The starting design was a helical minibinder of 64 residues, modelled against a Bro-N domain-containing protein from Gammaproteobacteria. It rested its first, third and fourth helices on a largely helical part of that target.

The target sequence: MKSTPTLSFVFEGERVRSLLIDGEPWFVGRDVAQVLGYAKPENAIGRHCKGPLKRGIPTLGGIQEMAVIAERDVYRLIFSSKLPSAERFEEWVVSEVLPSIRKRGIYLEGQQQIRAELLDALAENIREKALPALREFDRRTEHLHWLALNNPQEHERRYQLAVDEVALDYDLPRSLVEALTRHGMSVITAA

The starting binder: MSKGEEFIMAFILDPETQKEFLSPEAYKEILEWILKQLKKLQETSPDPEEYQELIEQIEALIKQ

This is the structural model for those sequences.
Amino acid sequence: MKSTPTLSFVFEGERVRSLLIDGEPWFVGRDVAQVLGYAKPENAIGRHCKGPLKRGIPTLGGIQEMAVIAERDVYRLIFSSKLPSAERFEEWVVSEVLPSIRKRGIYLEGQQQIRAELLDALAENIREKALPALREFDRRTEHLHWLALNNPQEHERRYQLAVDEVALDYDLPRSLVEALTRHGMSVITAA
Amino acid sequence: MSKGEEFIMAFILDPETQKEFLSPEAYKEILEWILKQLKKLQETSPDPEEYQELIEQIEALIKQ
């Protein structure tokens, strides 16, 4: 899952309706395109988005079928927008957020006001605590993918047991271990 | 490419999005753990006051 830490910068003061589809964030495409200054929102969605869906969205006039777009299509609209806030968002991502993530492993909202040394120390401490646990989790579970094909219920039971054991062994919150291993997919578990 | 830290940092960087994927209880538990690590770093710092603004930002996220 890609982070969207600065969508609020682009959409500040504007309402963009959202929903979850299969656990993923989706957004009403017209709302996004309107906020980003597209004169013809439906045309912009058709030109820049690759996977819009139709969903019934509550309105004051009742439920209306509307295009919804995944987070990745929101970025496609942002990066094609001429709106100054969208251009500032793009510049901020490429000049501050991505370099900070590469260098320190973290970026916090308002980070440019926080000394880089503090962020480096926090990132290092988190790595020291979490990475060994993730490596041990990977070691304990690497064989389970075959079980997912043959017995998904047993696979889930063993997954939960591994989360519990690693959390206990490494003195981490269970919720942290589960979030890192289930919601962070290949990027997080590549360690 | 990315390491497990990218998910942790995305969790910190965009709490509204992470709240859509985690229960409120799970989100707060993770932030409290992060706050605990940050306070430990503060205790060993030659200038503990440098950490105070970040600590307050994390505490505000927990109260939401």

The binder's first helix lay against target residues including Leu108, Ile126 and Leu180. Its third covered target Leu122 and the stretch from Leu172 to Leu176, while its fourth reached target Arg115 and Leu118. All structures and binding effects described here were computed, and none was measured.

The first candidate carried F7Q/E29I. Binder Phe7 had nestled against target Leu180, His183, Gly184 and Ile188, while Glu29 had touched target Pro173 and hydrogen-bonded to Ser175. Predicted binding was reduced, and the model could not place the binder reliably. Losing either the aromatic packing or the hydrogen bond may have been responsible.

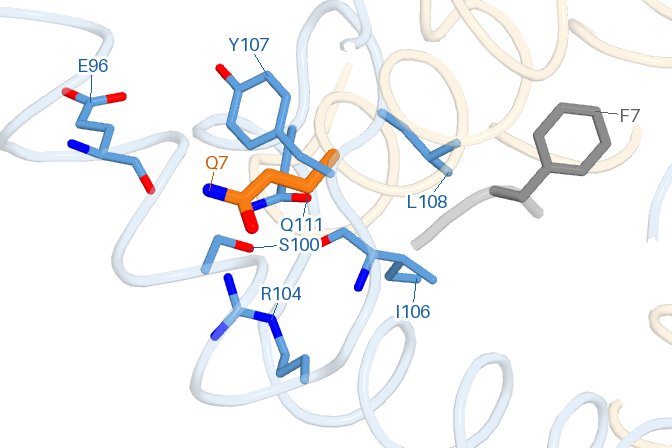
F7Q overlaid on the earlier pose, with the old side chain gray, the new one orange and target residues, including Ile106, Tyr107 and Leu108, blue. These views use one predicted model apiece and draw its polar contacts as dashes; only those that persist from model to model count as bonds in the text.

Next came E6Y/M9Y/E50M. In the first helix, Glu6 had grazed target Ile101 and Met9 had met Gly105, Ile106 and Ile126; in the fourth, Glu50 had formed a salt bridge with target Arg115. Predicted binding was essentially unchanged, so the starting design remained the current lead. In a shifted pose, Tyr6 reached target Ile106 and Val187, Tyr9 reached Leu108, Leu119 and Ala123, and Met50 met Leu118. The new packing perhaps only offset what was lost.

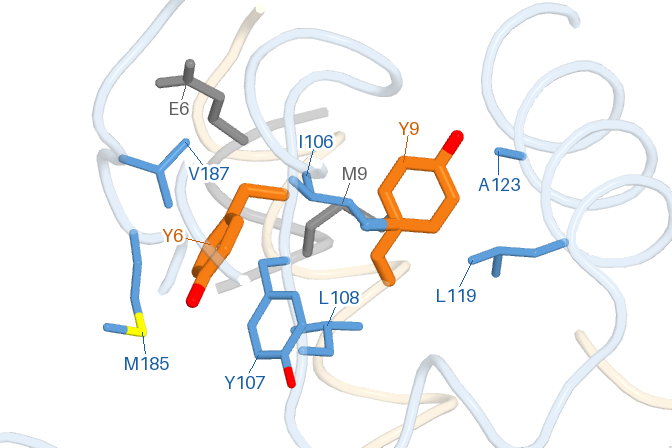
M9Y and E6Y among target Ile106, Leu108, Leu119, Ala123 and Val187.

The single replacement I12W enlarged a first-helix residue that had leaned on target Leu108. This candidate scored below the current lead and had no dependable pose. Tryptophan's double ring was probably too bulky for the space isoleucine had occupied.

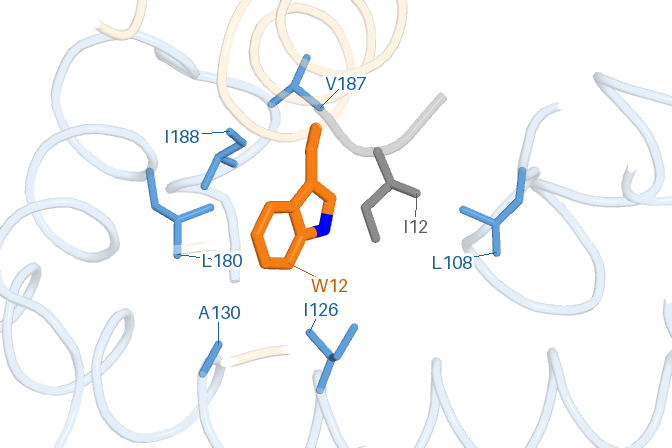
I12W overlaid on the earlier pose, near target Leu108, Ile126 and Leu180.

G4M/E5R/I34L altered the first and third helices. Gly4 had only brushed target Leu180, Val187 and Ile188, Glu5 had touched target Leu131 and paired with Arg127, and Ile34 had lacked a steady partner. Predicted binding improved, making this the current lead. The binder shifted, setting Met4 against target Ala123, Val187 and Ile188, and Leu34 against Ile126. Arg5 lay along target Leu119 and formed a salt bridge with Asp120. Added nonpolar surface and the new charge pair plausibly helped, though their contributions could not be separated.

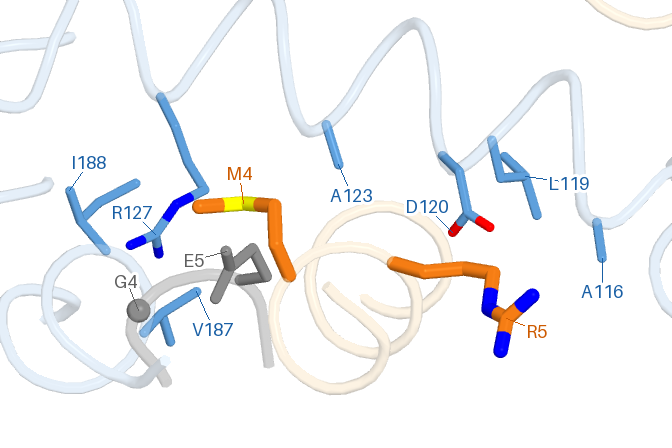
E5R and G4M, with the old binder overlaid on the new pose, near target Leu119, Asp120, Ala123 and Val187.

In M1F/F7A, the replaced residues were the terminal Met1, which had touched target Glu124, and Phe7, by now against target Val187. By the model, this candidate was less likely to bind, and its placement was uncertain. Shrinking Phe7 to alanine may have left a hollow, although the terminal change could also have mattered.

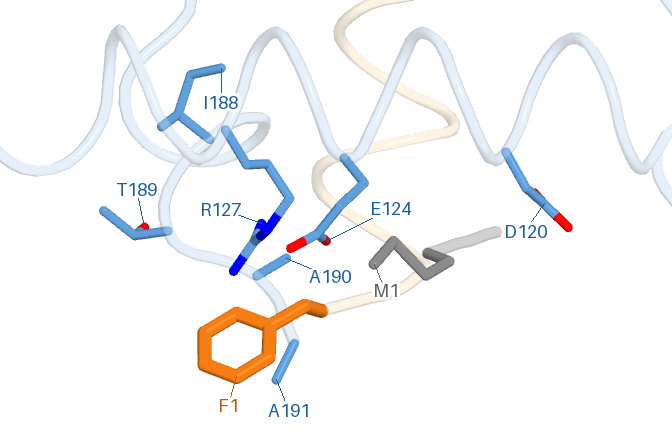
M1F overlaid on the earlier pose, near target Glu124 and Arg127.

R5V/M9V/E29T replaced Arg5, the partner of target Asp120; Met9, then beside target Gln111 and Leu119; and Glu29, hydrogen-bonded to target Ser175. Predicted binding was sharply reduced, and no convincing pose emerged. The shorter side chains probably could not preserve the polar links, and valine and threonine both branch near the backbone, which tends to destabilize helices.

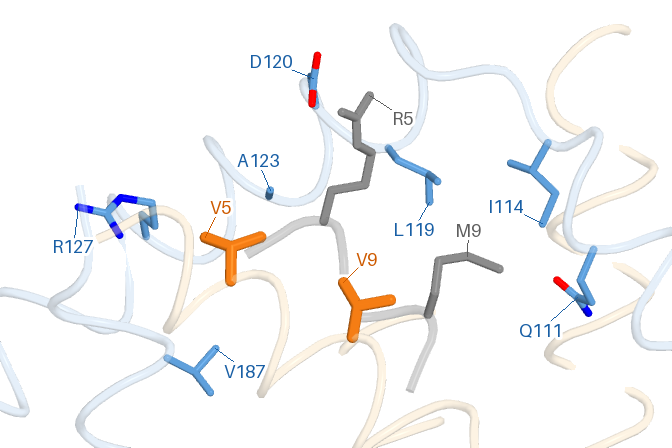
R5V and M9V overlaid on the earlier pose, near target Gln111, Leu119 and Asp120.

F7M/Q37P/L54Y spanned three helices. Phe7 had contacted target Val187, Gln37 had rested on target Lys129, and Leu54 had skimmed target Ile114 and Leu119. The candidate scored far below the current lead and could not be positioned with confidence. Proline was a natural suspect, since it lacks the backbone hydrogen a helix needs, but it was not tested alone.

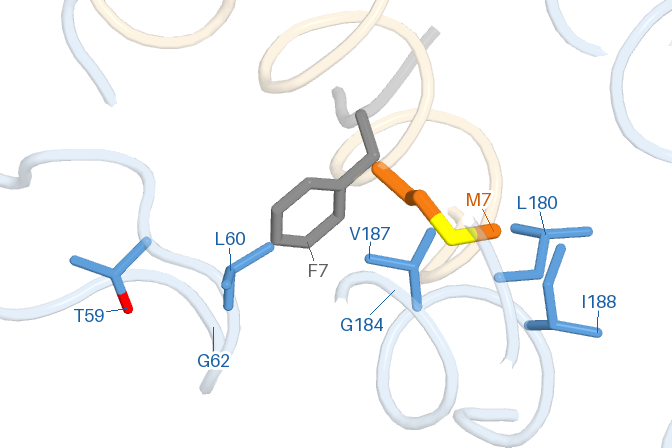
F7M overlaid on the earlier pose, near target Leu180, Gly184 and Val187.

F21R changed a second-helix phenylalanine that had lain against target His183. It was predicted to boost binding and was carried forward. Arg21 hydrogen-bonded to the backbone of that histidine, while the pose moved and binder Phe7 left target Val187. The gain belonged to this one replacement, perhaps because a long hydrogen-bond donor suited the spot better than a nonpolar ring.

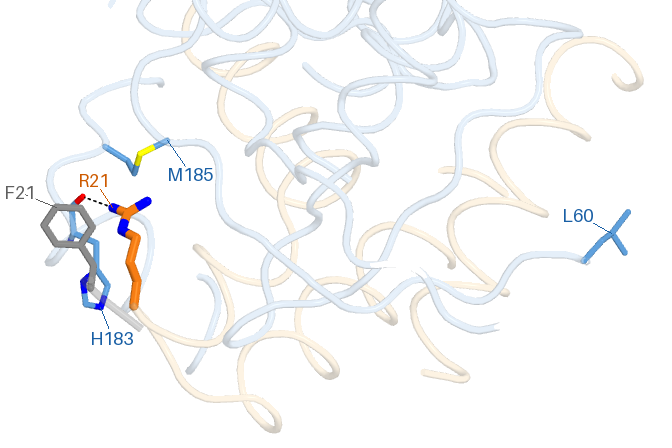
F21R beside target Leu60, His183 and Met185.

R5L/E50H/Y51F followed. Arg5 and Glu50 had made salt bridges with target Asp120 and Arg115, respectively, and Tyr51 had covered target Leu118. The model judged this candidate far less likely to bind and found no trustworthy arrangement. Giving up both charge pairs at once was a plausible cause.

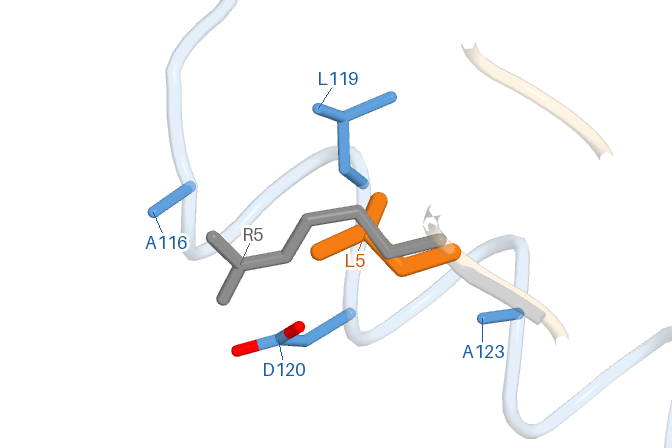
R5L overlaid on the earlier pose, near target Leu119 and Asp120.

L13N/Y51N put asparagine at two binder positions that had touched target leucines, Leu108 and Leu118 respectively. Predicted binding stayed about level, and the current lead stood. Asn13 had no lasting contact, but Asn51 still met target Leu118. As the pose shifted, binder Gln57 gained a hydrogen bond to target Arg115, which may have helped compensate.

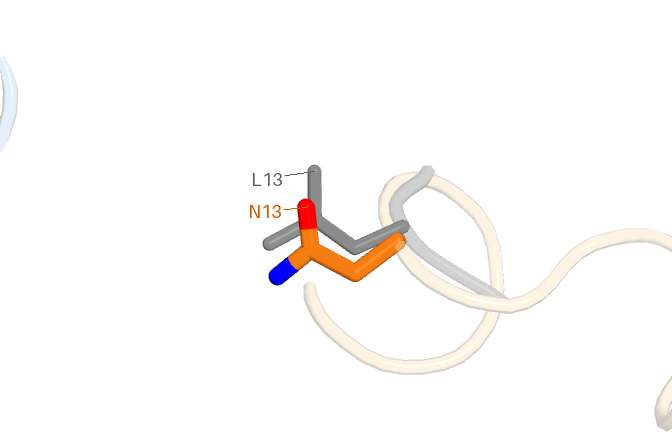
L13N, with the old binder overlaid on the new pose and no target residue near enough to draw.

Another candidate combined R5H/T17H/E53S. Arg5 had engaged target Leu119 and Asp120, Thr17 had no regular partner, and Glu53 had just reached target Gln112. It scored about even with the current lead and was not kept. His5 touched target Leu119 and Ala123 and hydrogen-bonded to Asp120, while the other new residues made no steady contact. A hydrogen bond could apparently stand in for the salt bridge.

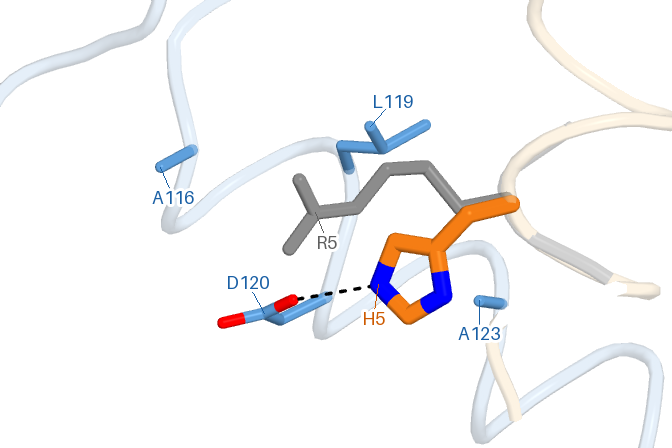
R5H with target Ala116, Leu119, Asp120 and Ala123.

L22Y/W33Y introduced two tyrosines. Leu22, in the second helix, had met target Ala179 and His183; Trp33, in the third, had spread across target Ile126, Lys129, Leu172, Pro173 and Leu176. The pair scored above the current lead and replaced it. Tyr22 kept the same partners, Tyr33 kept all but Lys129, and binder Met4 gained target Arg127. Such similar contacts did not clearly explain the improvement.

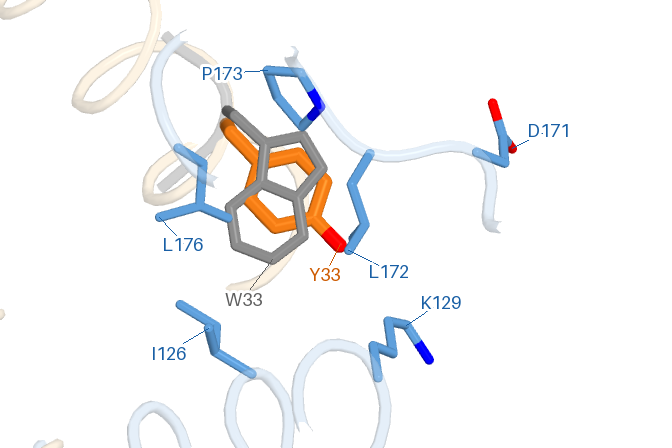
W33Y among target Ile126, Lys129, Leu172, Pro173 and Leu176.

I30V/L34F/Q37N stayed within the third helix. Ile30 had touched target Ser175 and Leu176, Leu34 had met target Ile126, and Gln37 had spanned target Ile126 and Lys129. Predicted binding hardly moved, and the replacements were dropped. Val30 and Phe34 retained those neighbors and Asn37 hydrogen-bonded to Lys129, but binder Met9 and Leu13 lost target Leu108. Gains and losses may have cancelled.

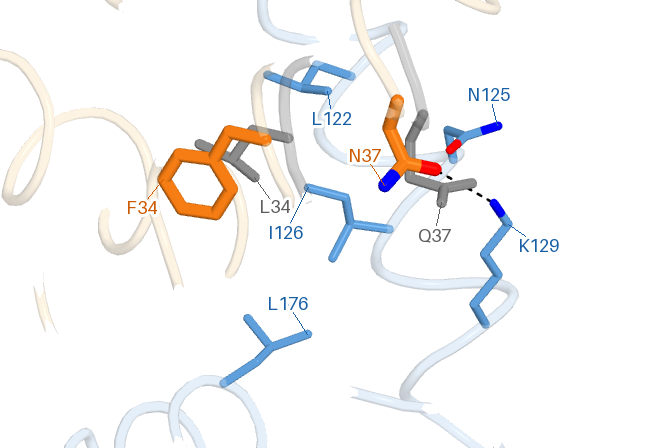
Q37N and L34F near target Asn125, Ile126 and Lys129.

With M9D/F11L/K63A, only Met9 had been in steady contact, against target Leu108, Gln111 and Leu119. Predicted binding improved, and all three replacements entered the current lead. Asp9 scarcely reached Leu119, and some first-helix packing disappeared. However, binder Arg5 gained a hydrogen bond to the backbone of target Ala116, while Glu50 and Leu54 settled against target Ile114 and Leu119, respectively. The benefit may therefore have been indirect, and no single replacement could be credited.

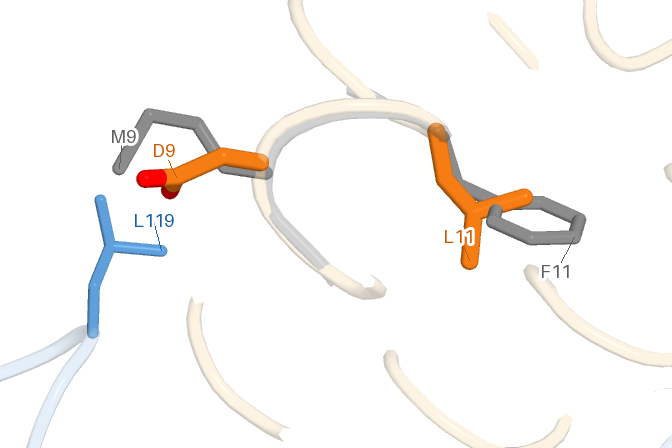
M9D and F11L, with the old binder overlaid on the new pose and target Leu119 drawn.

Q57E added a negative charge where the fourth helix had hydrogen-bonded to target Arg115. Predicted binding was effectively unchanged, leaving the current lead in place. Glu57 formed a salt bridge with that arginine, but binder Lys3 and Leu38 lost their packing on target Ala190 and Leu122. Charged groups are costly to pull from water, so the bridge may have offered little over the hydrogen bond.

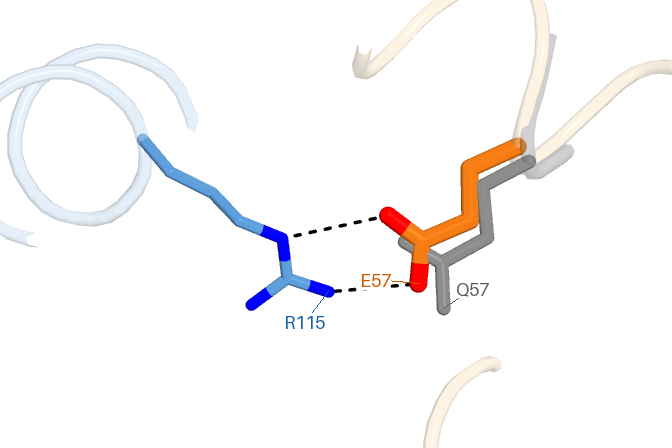
Q57E beside target Arg115.

K3P/L54I/Q57E combined that replacement with changes to Lys3, which had touched target Ala190, and Leu54, which had rested on target Leu119. By the model, it was about as likely to bind as the current lead, and it was not adopted. Pro3 made no steady contact, Ile54 kept Leu119, and Glu57 again paired with Arg115. Proline was probably tolerated because it sat at the start of a helix.

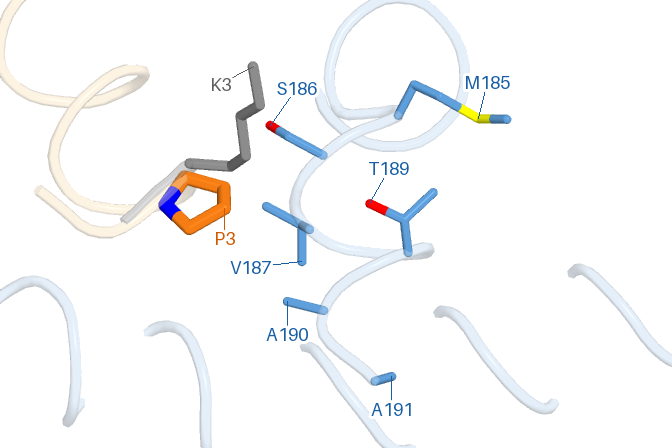
K3P near target Val187, Thr189 and Ala190.

The best design overall thus carried G4M/E5R/M9D/F11L/F21R/L22Y/W33Y/I34L/K63A. It scored far above the starting design, with a confidently predicted interface.

Its sequence: MSKMREFIDALILDPETQKERYSPEAYKEILEYLLKQLKKLQETSPDPEEYQELIEQIEALIAQ

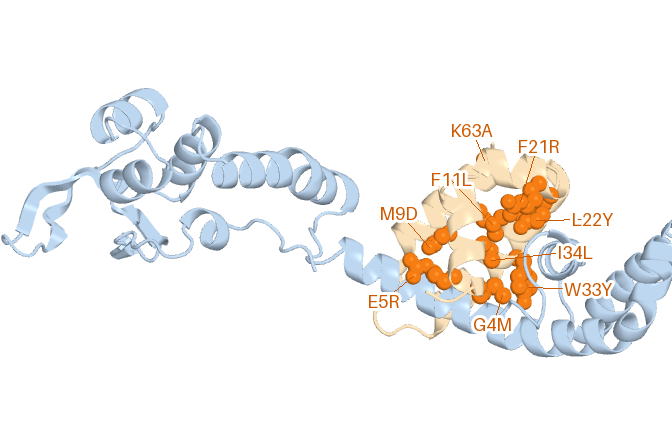
The whole final complex, with the target pale blue, the binder pale orange and side chains that differ from the start as orange spheres.

What the predictions favored was a broad nonpolar face. Binder Met4, Phe7, Ile8, Leu34, Leu38, Leu41 and Leu54 covered target Leu119, Leu122, Ala123, Ile126 and Leu180. Beside them, binder Ile30 and Tyr33 met the patch around target Leu176, while Tyr22 and the long, polar Arg21 met target His183.

The model also favored a hydrogen-bonding side chain at binder position 5, arginine or histidine, facing target Asp120. The best design kept Glu29 for target Ser175, and either glutamine or glutamate served at position 57 opposite target Arg115. Binder positions 9, 13 and 51 could accept polar residues.

The changes to avoid, by these predictions, were tryptophan at binder position 12 and, less certainly because they came with other replacements, loss of Phe7 or Glu29, an aliphatic residue at position 5, and proline within the third helix.